The target was FliT, the flagellar biosynthesis chaperone for FliD, from Shewanella.

Target sequence: MVEVGVNEYINLLDDINSKALLVLDKINSVSAEDELSSSLVQELHELIEKRATLLQALVSDDDFTDREALEHQLILSQRLTVKSKKVLSHRLSLLHSNTAAKRQIKAYQAIESNR

Starting antibody Fv, numbered sequentially along each chain: VH: DVQLQESGPSLVKPSQTLSLTCSVTGDSIRNRELSWIRKFPGNRLEYMGYVNRKGSTEYNPSLKSRISITRDTSKNQYYLDLNSVTTEDTATYYCANTFLPYWGQGTLVTVSA VL: DIVLTQSPATLSVTPGNSVSLSCRASQSIADLLHWYQQKSHESPRLLIKFASTLESGIPSRFSGSGSGTDFTLSINSVETEDFGMYFCQQSLEEIYTFGGGTKLEIK

Co-folded model of the target and the binder:
């Protein structure tokens, strides 16, 4: 089942990655002080965790032999992590220059520290 | 188990289109991705772009107006077209699996009048 | 574009000695840095992936280290077949970039 099962896992991983990138774009389109920003950051966290769980299952599967597909997914995961930390770190910096956004700072710091 | 082989003309005249084929054996390309890379005289490597398993492409911005990467899954082949070449496009052209370990042997293309 | 700067451009070494090659990225690329060897008239060969993971079939005298912006390829006890060009490559962005290379040559 090596050749067929690979595509199903890879398609799911790619779909989650695409959704996470869209959520990142939405985060960039709202003010850091906006209450929607907190819910978008939580959604991003959930997508990254879901993707990480699926990827770990794939890495641990001894029957999964497509090394190239695995390495592609590992690169995508690191890209997503780097981009997410960059976006959240920049927005946290904006919030620190503004005294009104205490609760948003805690949400951003929780995501950043989990990576 | 997967093998990549570039083919095409070794000499192309300026202003023409450079067209190369990457033939794949040992696996179907239907669910694979492929990149084109070139090496200039002087050992500089340039990543040209890729086509993904859905047929979507991304190109190096320096080439974007001139480059096309396509594939034909029935022939198990990938193609590179580079339009309006100049002598500065003289290089060894490689096809490679996008997330590397396999590179083709490379084919030297000289652009000269 | 992410610029990768390799140094030195040329490294002369007597076989049996150890060497280190440097690659510096213009911005943080985490561990998305890969090392290739290219000998004359051959295709590039992947040596190290993800900064420090040795590719299958590559001798253990090769090793990689670093993360973020500063990366090192080390060759312990250089052998005559190790002479050639060495390139680093980043995969953080979809359009990869390569370093300018280090030529490893016999002293």
């Amino acid at each position: 089942m090596v050749e067929v099962g690979v595509n199903e896992y890879i398609n799911l991983l790619d779909d989650i990655n695409s959704k996470a990138l869209l959520v990142l774009d939405k985060i960039n389109s709202v003010s850091a002080e906006d209450e929607l920003s907190s819910s978008l950051v939580q959604e991003l966290h959930e997508l990254i965790e879901k993707r990480a769980t699926l990827l770990q299952a794939l890495v641990s599967d001894d029957d999964f032999t497509d090394r190239e597909a695995l390495e592609h997914q590992l690169i995508l995961s690191q890209r997503l992590t780097v981009k997410s930390k960059k976006v959240l770190s920049h927005r946290l910096s904006l919030l620190h220059s503004n005294t009104a956004a205490k609760r948003q700072i805690k949400a951003y710091q929780a995501i950043e520290s989990n990576r | 188990d997967v093998q990549l082989q570039e083919s095409g003309p070794s000499l192309v005249k300026p202003s023409q289109t450079l067209s190369l084929t990457c033939s794949v054996t040992g696996d179907s390309i239907r669910n694979r991705e492929l990149s084109w890379i070139r090496k200039f005289p002087g050992n500089r490597l340039e990543y040209m772009g890729y086509v993904n398993r859905k047929g979507s492409t991304e190109y190096n911005p320096s080439l974007k107006s001139r480059i096309s990467i396509t594939r034909d899954t029935s022939k198990n082949q990938y193609y590179l077209d580079l339009n309006s070449v100049t002598t500065e496009d003289t290089a060894t052209y490689y096809c490679a699996n996008t997330f590397l370990p396999y590179w083709g042997q490379g084919t030297l293309v000289t652009v000269s009048a | 574009d992410i610029v990768l700067t390799q140094s030195p451009a040329t490294l002369s070494v007597t076989p049996g000695n150890s060497v280190s090659l440097s690659c510096r990225a213009s911005q943080s690329i985490a561990d998305l840095l890969h090392w290739y060897q290219q000998k004359s008239h051959e295709s590039p060969r992947l040596l190290i992936k993800f900064a420090s993971t040795l590719e299958s079939g590559i001798p253990s005298r090769f090793s990689g280290s670093g993360s973020g912006t500063d990366f090192t390829l080390s060759i312990n006890s250089v052998e005559t077949e190790d002479f050639g060009m060495y390139f680093c490559q980043q995969s953080l962005e979809e359009i990869y970039t390569f370093g300018g290379g280090t030529k490893l040559e016999i002293k």

None of these binders was made or assayed; their structures and binding effects are predictions.

The first design, heavy-chain F99→N/P101→R, came out ahead in the prediction and became the parent sequence. In CDR-H3, F99 had rested against target H72 and I75, whereas N99 hydrogen-bonded to the backbone and side chain of target E68. P101 had only grazed target R67; R101 formed salt bridges with target E68 and E71, despite lying near the positive R67. Better pairing with this acidic patch probably helped, although neither mutation was isolated.

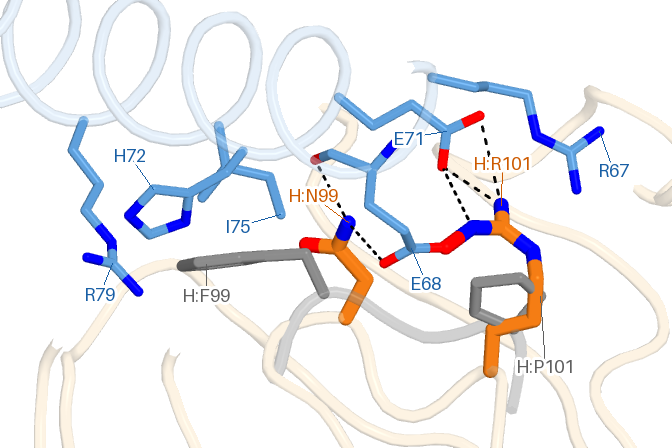
Heavy-chain F99→N/P101→R, with old side chains in gray, new ones in orange, and target residues, including R67, E68, E71, H72 and I75, in blue. These views use one predicted model apiece and draw its polar contacts as dashes; the text counts only contacts that most of the models share.

Computed binding went up with heavy-chain K54→R/T98→I, and both mutations were carried into the new parent sequence. In CDR-H2, K54 had made no lasting contact, but R54 formed a salt bridge with target D15, perhaps through arginine's longer reach. In CDR-H3, I98 lay against target H72 as threonine had, offering more nonpolar surface. Either mutation could have contributed.

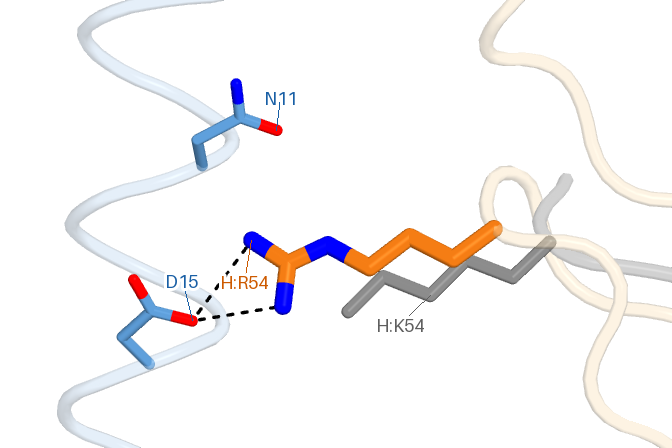
Heavy-chain K54→R with target N11 and D15.

Heavy-chain S56→N/light-chain E94→D left computed binding about the same, and the parent sequence was kept. Position 56 in CDR-H2 had no stable contact before or after. In CDR-L3, D94 turned a glancing contact with target R79 into a salt bridge, without evident benefit.

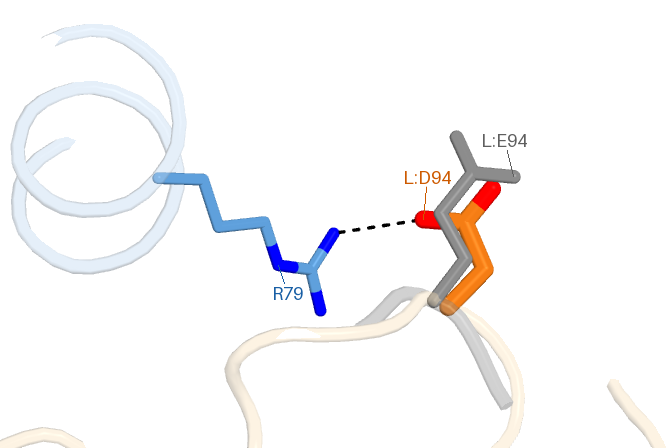
Light-chain E94→D beside target R79.

Heavy-chain N31→F/light-chain D31→T came out level in the prediction and was not adopted. In CDR-H1, phenylalanine took over asparagine's contact with target N7. In CDR-L1, threonine hydrogen-bonded to target Q78, which aspartate had only brushed. Both positions appeared tolerant of a change in chemistry.

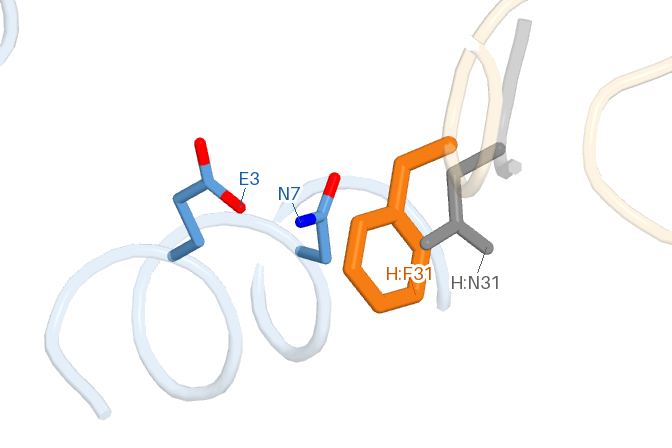
Heavy-chain N31→F with target E3 and N7.

With light-chain L32→Y/E93→K, the modelled interface deteriorated sharply. In the parent sequence, L32 in CDR-L1 sat against target I75 and Q78, and E93 in CDR-L3 made a backbone hydrogen bond with target R79. The variant could not be placed reliably on the target, so crowding by tyrosine or repulsion between lysine and R79 remained conjecture.

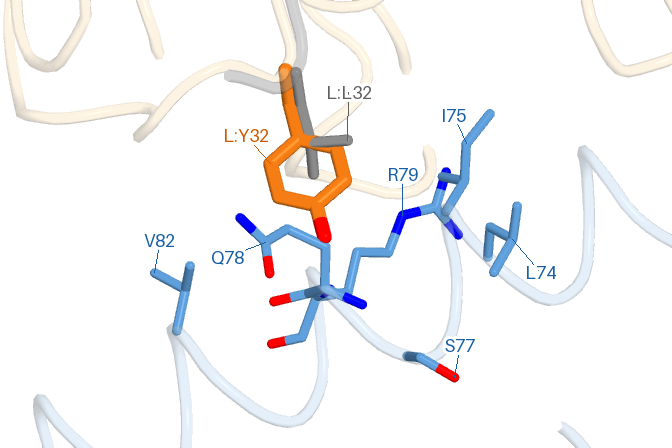
Light-chain L32→Y laid onto the parent sequence's pose, among target residues including I75, Q78, R79 and V82.

Heavy-chain R101→T/light-chain A30→G was expected neither to help nor to hurt, leaving the parent sequence in place. T101 gave up the salt bridges to target E68 and E71, and G30 in CDR-L1 lost the contact with target Q78. Heavy-chain R32 gained a salt bridge to E68, which may have compensated.

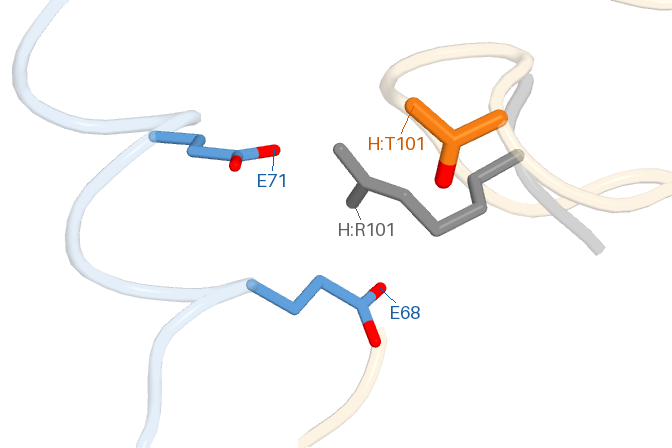
Heavy-chain R101→T with target E68 and E71.

Predicted binding held steady with heavy-chain R53→K/light-chain D31→N, which was not carried forward. In CDR-H2, lysine kept arginine's hydrogen bond to target N11 and salt bridge to target D14 while losing its packing against target I10 and N11, suggesting that the polar contacts mattered more. Light-chain N31, like the aspartate, only skimmed target Q78.

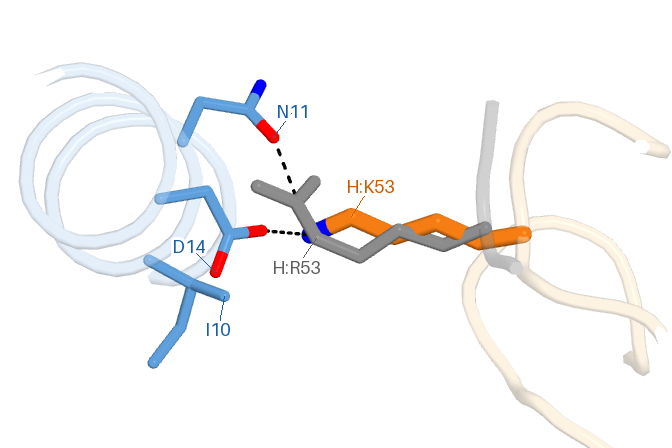
Heavy-chain R53→K alongside target I10, N11 and D14.

Heavy-chain N31→H/N99→H was predicted to bind much more weakly than the parent sequence. H31 added a hydrogen bond to target N7. H99 still hydrogen-bonded to target E68, but exchanged the bond to that residue's backbone for one to the backbone of target H72, settling against E68, E71 and H72. These contacts did not explain so large a decline.

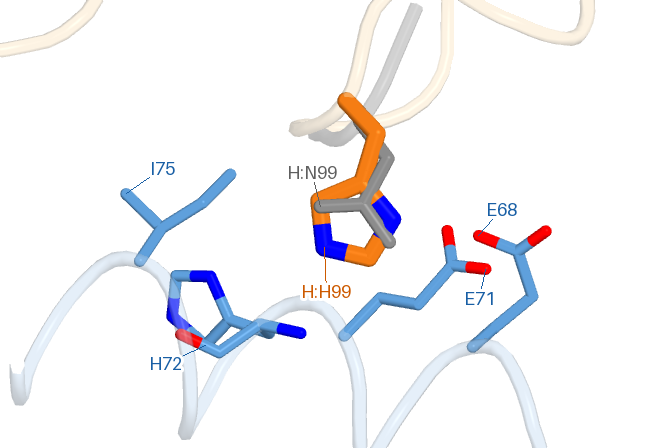
Heavy-chain N99→H with target E68, E71, H72 and I75.

Computed binding went down steeply with heavy-chain R53→A/R54→A. Neither alanine held a contact, so the salt bridges to target D14 and D15, the hydrogen bond to target N11 and the packing against target I10 all disappeared. CDR-H2 apparently needed length and positive charge at one or both positions to engage these aspartates.

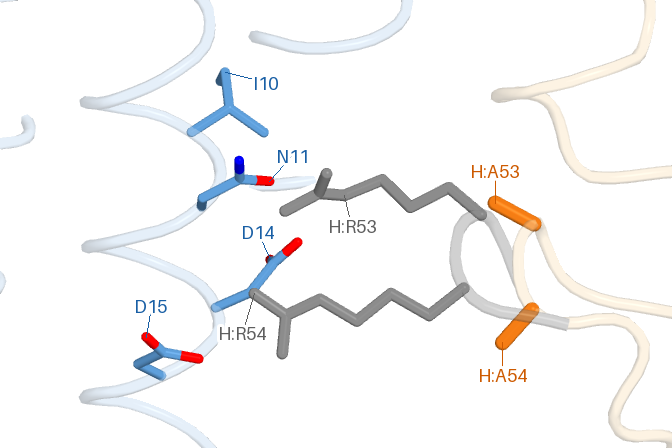
Heavy-chain R53→A/R54→A opposite target I10, N11, D14 and D15.

Heavy-chain I98→T/Y102→Q came out behind in the prediction. The restored T98 still met target H72 and hydrogen-bonded to target E68, but heavy-chain N97 lost its own bond to E68. At the end of CDR-H3, Q102 lacked the tyrosine's contact with that glutamate. Reduced nonpolar surface at either position may have been responsible.

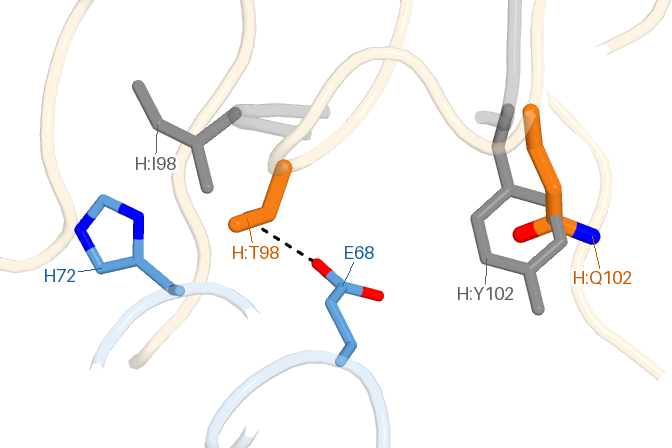
Heavy-chain I98→T/Y102→Q with target E68 and H72.

Heavy-chain N99→Y/light-chain E94→P was expected to hurt binding severely. N99 had hydrogen-bonded to target E68, while E94 had scarcely reached target R79. No dependable binding orientation emerged, leaving the new contacts unknown. An aromatic ring may have suited position 99 poorly, or proline may have distorted CDR-L3.

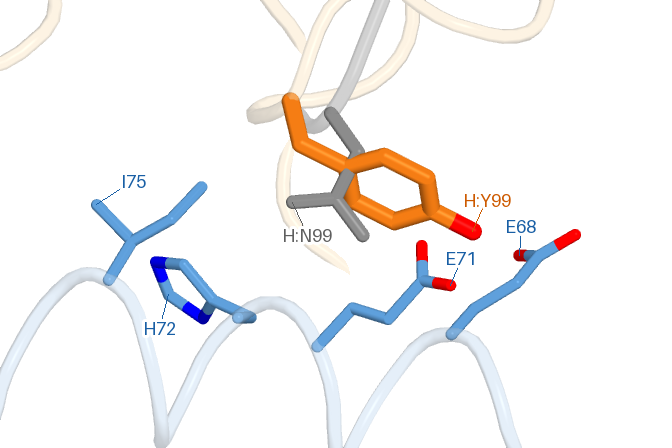
Heavy-chain N99→Y shown with target E68, E71, H72 and I75.

The design carrying heavy-chain N99→K/light-chain L32→I fell far behind the parent sequence in the prediction. K99 replaced asparagine's hydrogen bonds with salt bridges to target E68 and E71 and touched target I75. I32 left target I75 and Q78 for V82, and heavy-chain R101 and Y102 lost their packing against E68. The new charge pairs seemingly could not offset this rearrangement.

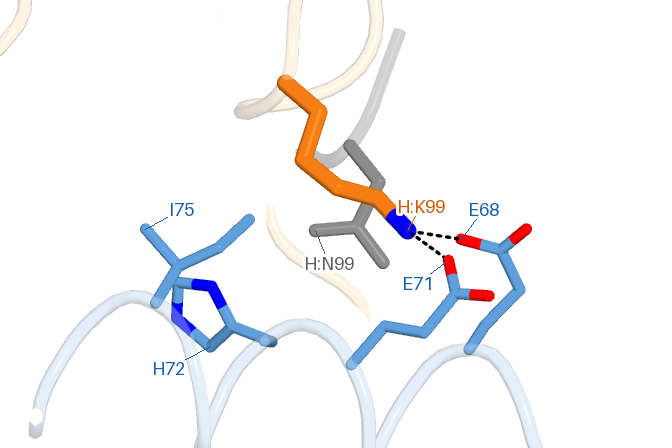
Heavy-chain N99→K beside target E68, E71, H72 and I75.

Heavy-chain N31→D/N99→R made little difference to computed binding, and the parent sequence stood. D31 lost contact with target N7. R99 traded asparagine's hydrogen bonds for salt bridges to target E68 and E71 and lay along E71, H72 and I75, while heavy-chain R101 lost its bridge to E71. One arginine may simply have taken over from the other; a long, positive side chain was apparently acceptable at position 99.

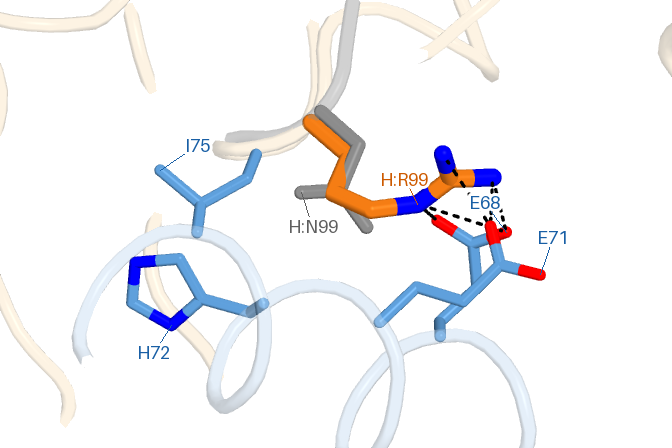
Heavy-chain N99→R with target E68, E71, H72 and I75.

The modelled interface neither improved nor deteriorated with light-chain A30→N/D31→N, which was set aside. N30 only brushed target Q78 and V82, whereas alanine had rested against Q78. N31 converted a marginal contact with Q78 into a hydrogen bond, so the changes in CDR-L1 may have balanced.

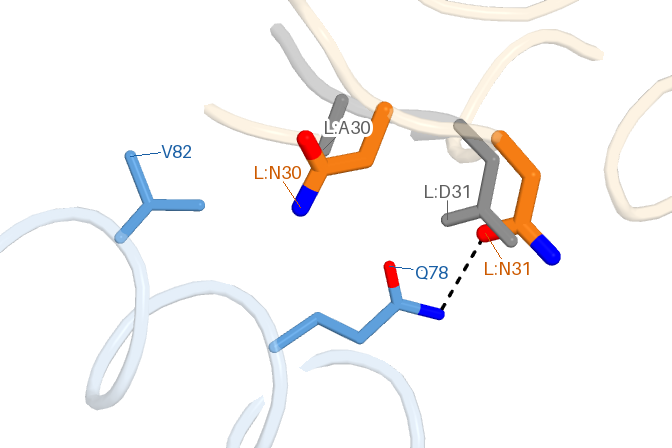
Light-chain A30→N/D31→N near target Q78 and V82.

Heavy-chain R53→N/R54→W was predicted to bind far more weakly. The salt bridges to target D14 and D15 and the hydrogen bond to target N11 were lost, leaving N53 faintly in contact with D14, and W54 with N11 and D14. Together with the alanine pair, this suggested that neutral polarity and bulk could not replace positive charge here.

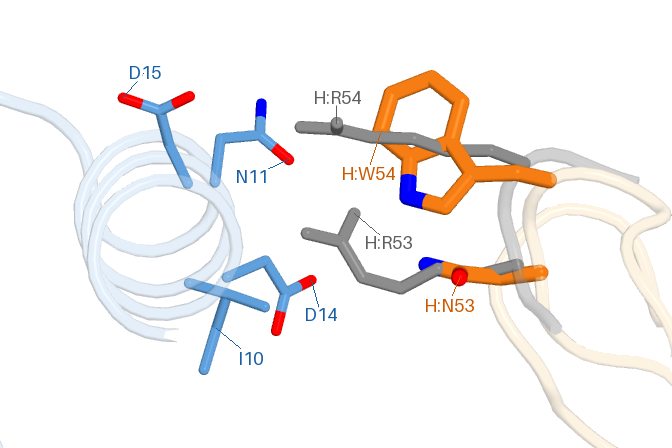
Heavy-chain R53→N/R54→W with target I10, N11, D14 and D15.

With heavy-chain R101→H/Y102→I, the modelled interface deteriorated. H101 lost the salt bridges to target E68 and E71, and I102 lost the tyrosine's contact with E68. Heavy-chain R32 again paired with E68, but heavy-chain N99 no longer hydrogen-bonded to it and I98 left target H72, suggesting a wider loosening of CDR-H3.

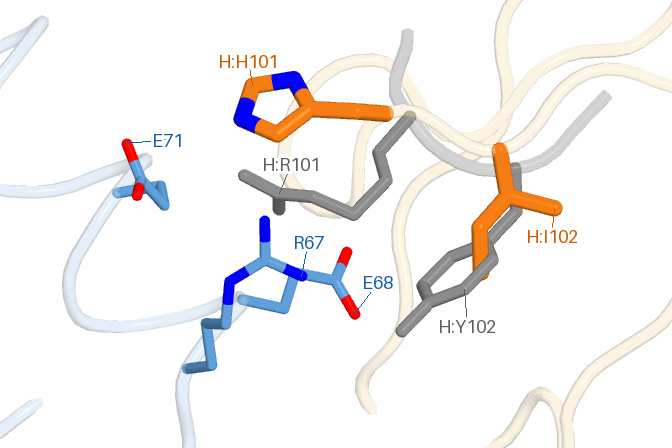
Heavy-chain R101→H/Y102→I beside target R67, E68 and E71.

Computed binding went down with heavy-chain R54→K/R101→I. In this model K54 did reach target D15, preserving the salt bridge, while I101 lost the bridges to target E68 and E71. Heavy-chain N99 and Y102 also lost contacts with E68. Since threonine had been tolerated at position 101, lost charge alone seemed an insufficient explanation.

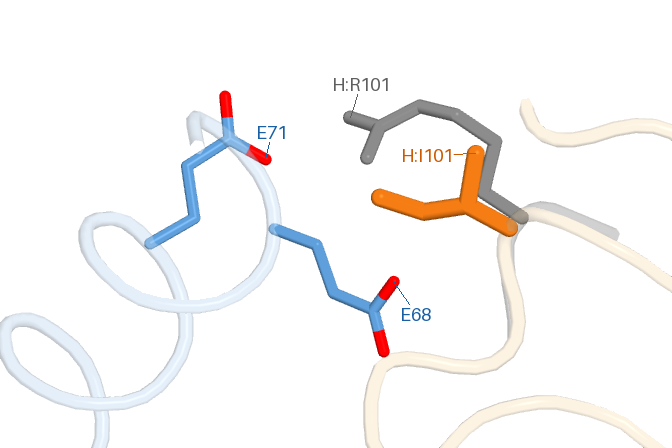
Heavy-chain R101→I with target E68 and E71.

Heavy-chain I98→K/light-chain L92→F was expected to hurt binding. K98 stayed against target H72 but brought a positive charge near target R79. In CDR-L3, F92 kept leucine's backbone hydrogen bond to R79 and its contacts with target R79 and V82, adding target K83. Repulsion at position 98 was a plausible cause, although the mutations were not separated.

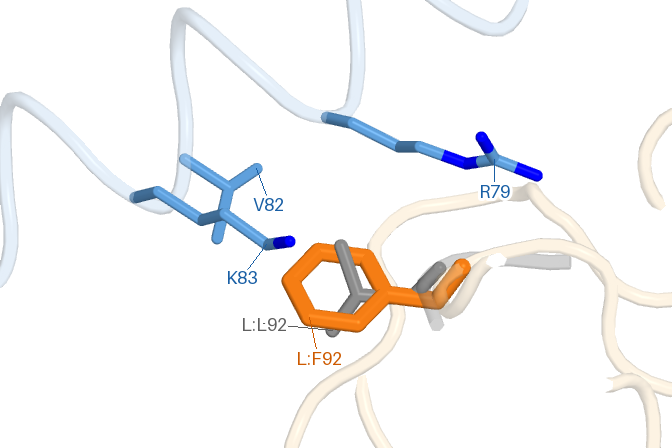
Light-chain L92→F with target R79, V82 and K83.

The best design overall was the second, carrying heavy-chain K54→R/T98→I/F99→N/P101→R and an unchanged light chain. It came out far ahead of the starting antibody in the prediction, with moderate confidence in its modelled interface.

Final sequence: VH: DVQLQESGPSLVKPSQTLSLTCSVTGDSIRNRELSWIRKFPGNRLEYMGYVNRRGSTEYNPSLKSRISITRDTSKNQYYLDLNSVTTEDTATYYCANINLRYWGQGTLVTVSA VL: DIVLTQSPATLSVTPGNSVSLSCRASQSIADLLHWYQQKSHESPRLLIKFASTLESGIPSRFSGSGSGTDFTLSINSVETEDFGMYFCQQSLEEIYTFGGGTKLEIK

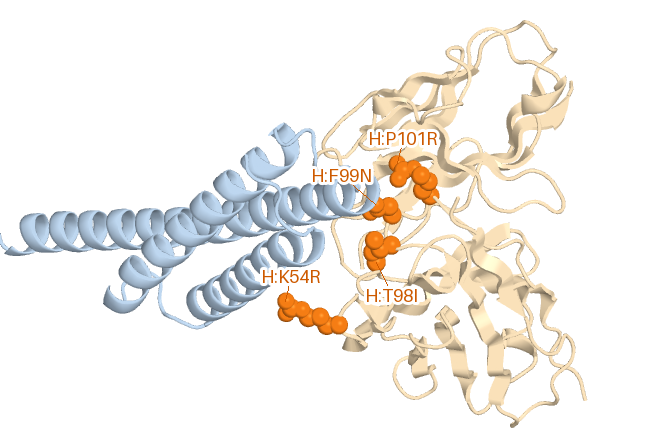
The whole final complex, with the target in pale blue, the binder in pale orange and side chains that differ from the start as orange spheres.

Taken together, and with the caveat that mutations always came in pairs, the predictions favored positive charge and hydrogen-bond donors facing two acidic patches on the target. Target N11, D14 and D15 were suited by long basic residues at heavy-chain 53 and 54, with lysine acceptable at 53. Target D66, E68 and E71 were met by heavy-chain R32, N97, N99, R101 and Y102 and light-chain framework K49; arginine at 99 and threonine at 101 were each tolerated. Nonpolar contact came from heavy-chain I98 on target H72, light-chain L32 and F50 on target I75, and light-chain L92 on target V82, while light-chain 91 to 93 made backbone hydrogen bonds with target R79.

The predictions disfavored designs that neutralized both CDR-H2 arginines, placed an aromatic ring or lysine at heavy-chain 99, brought positive charge near target R79, or replaced heavy-chain I98, heavy-chain Y102 or light-chain L32. Mutations at heavy-chain 56 and light-chain 30 and 31 appeared tolerable but offered no predicted gain.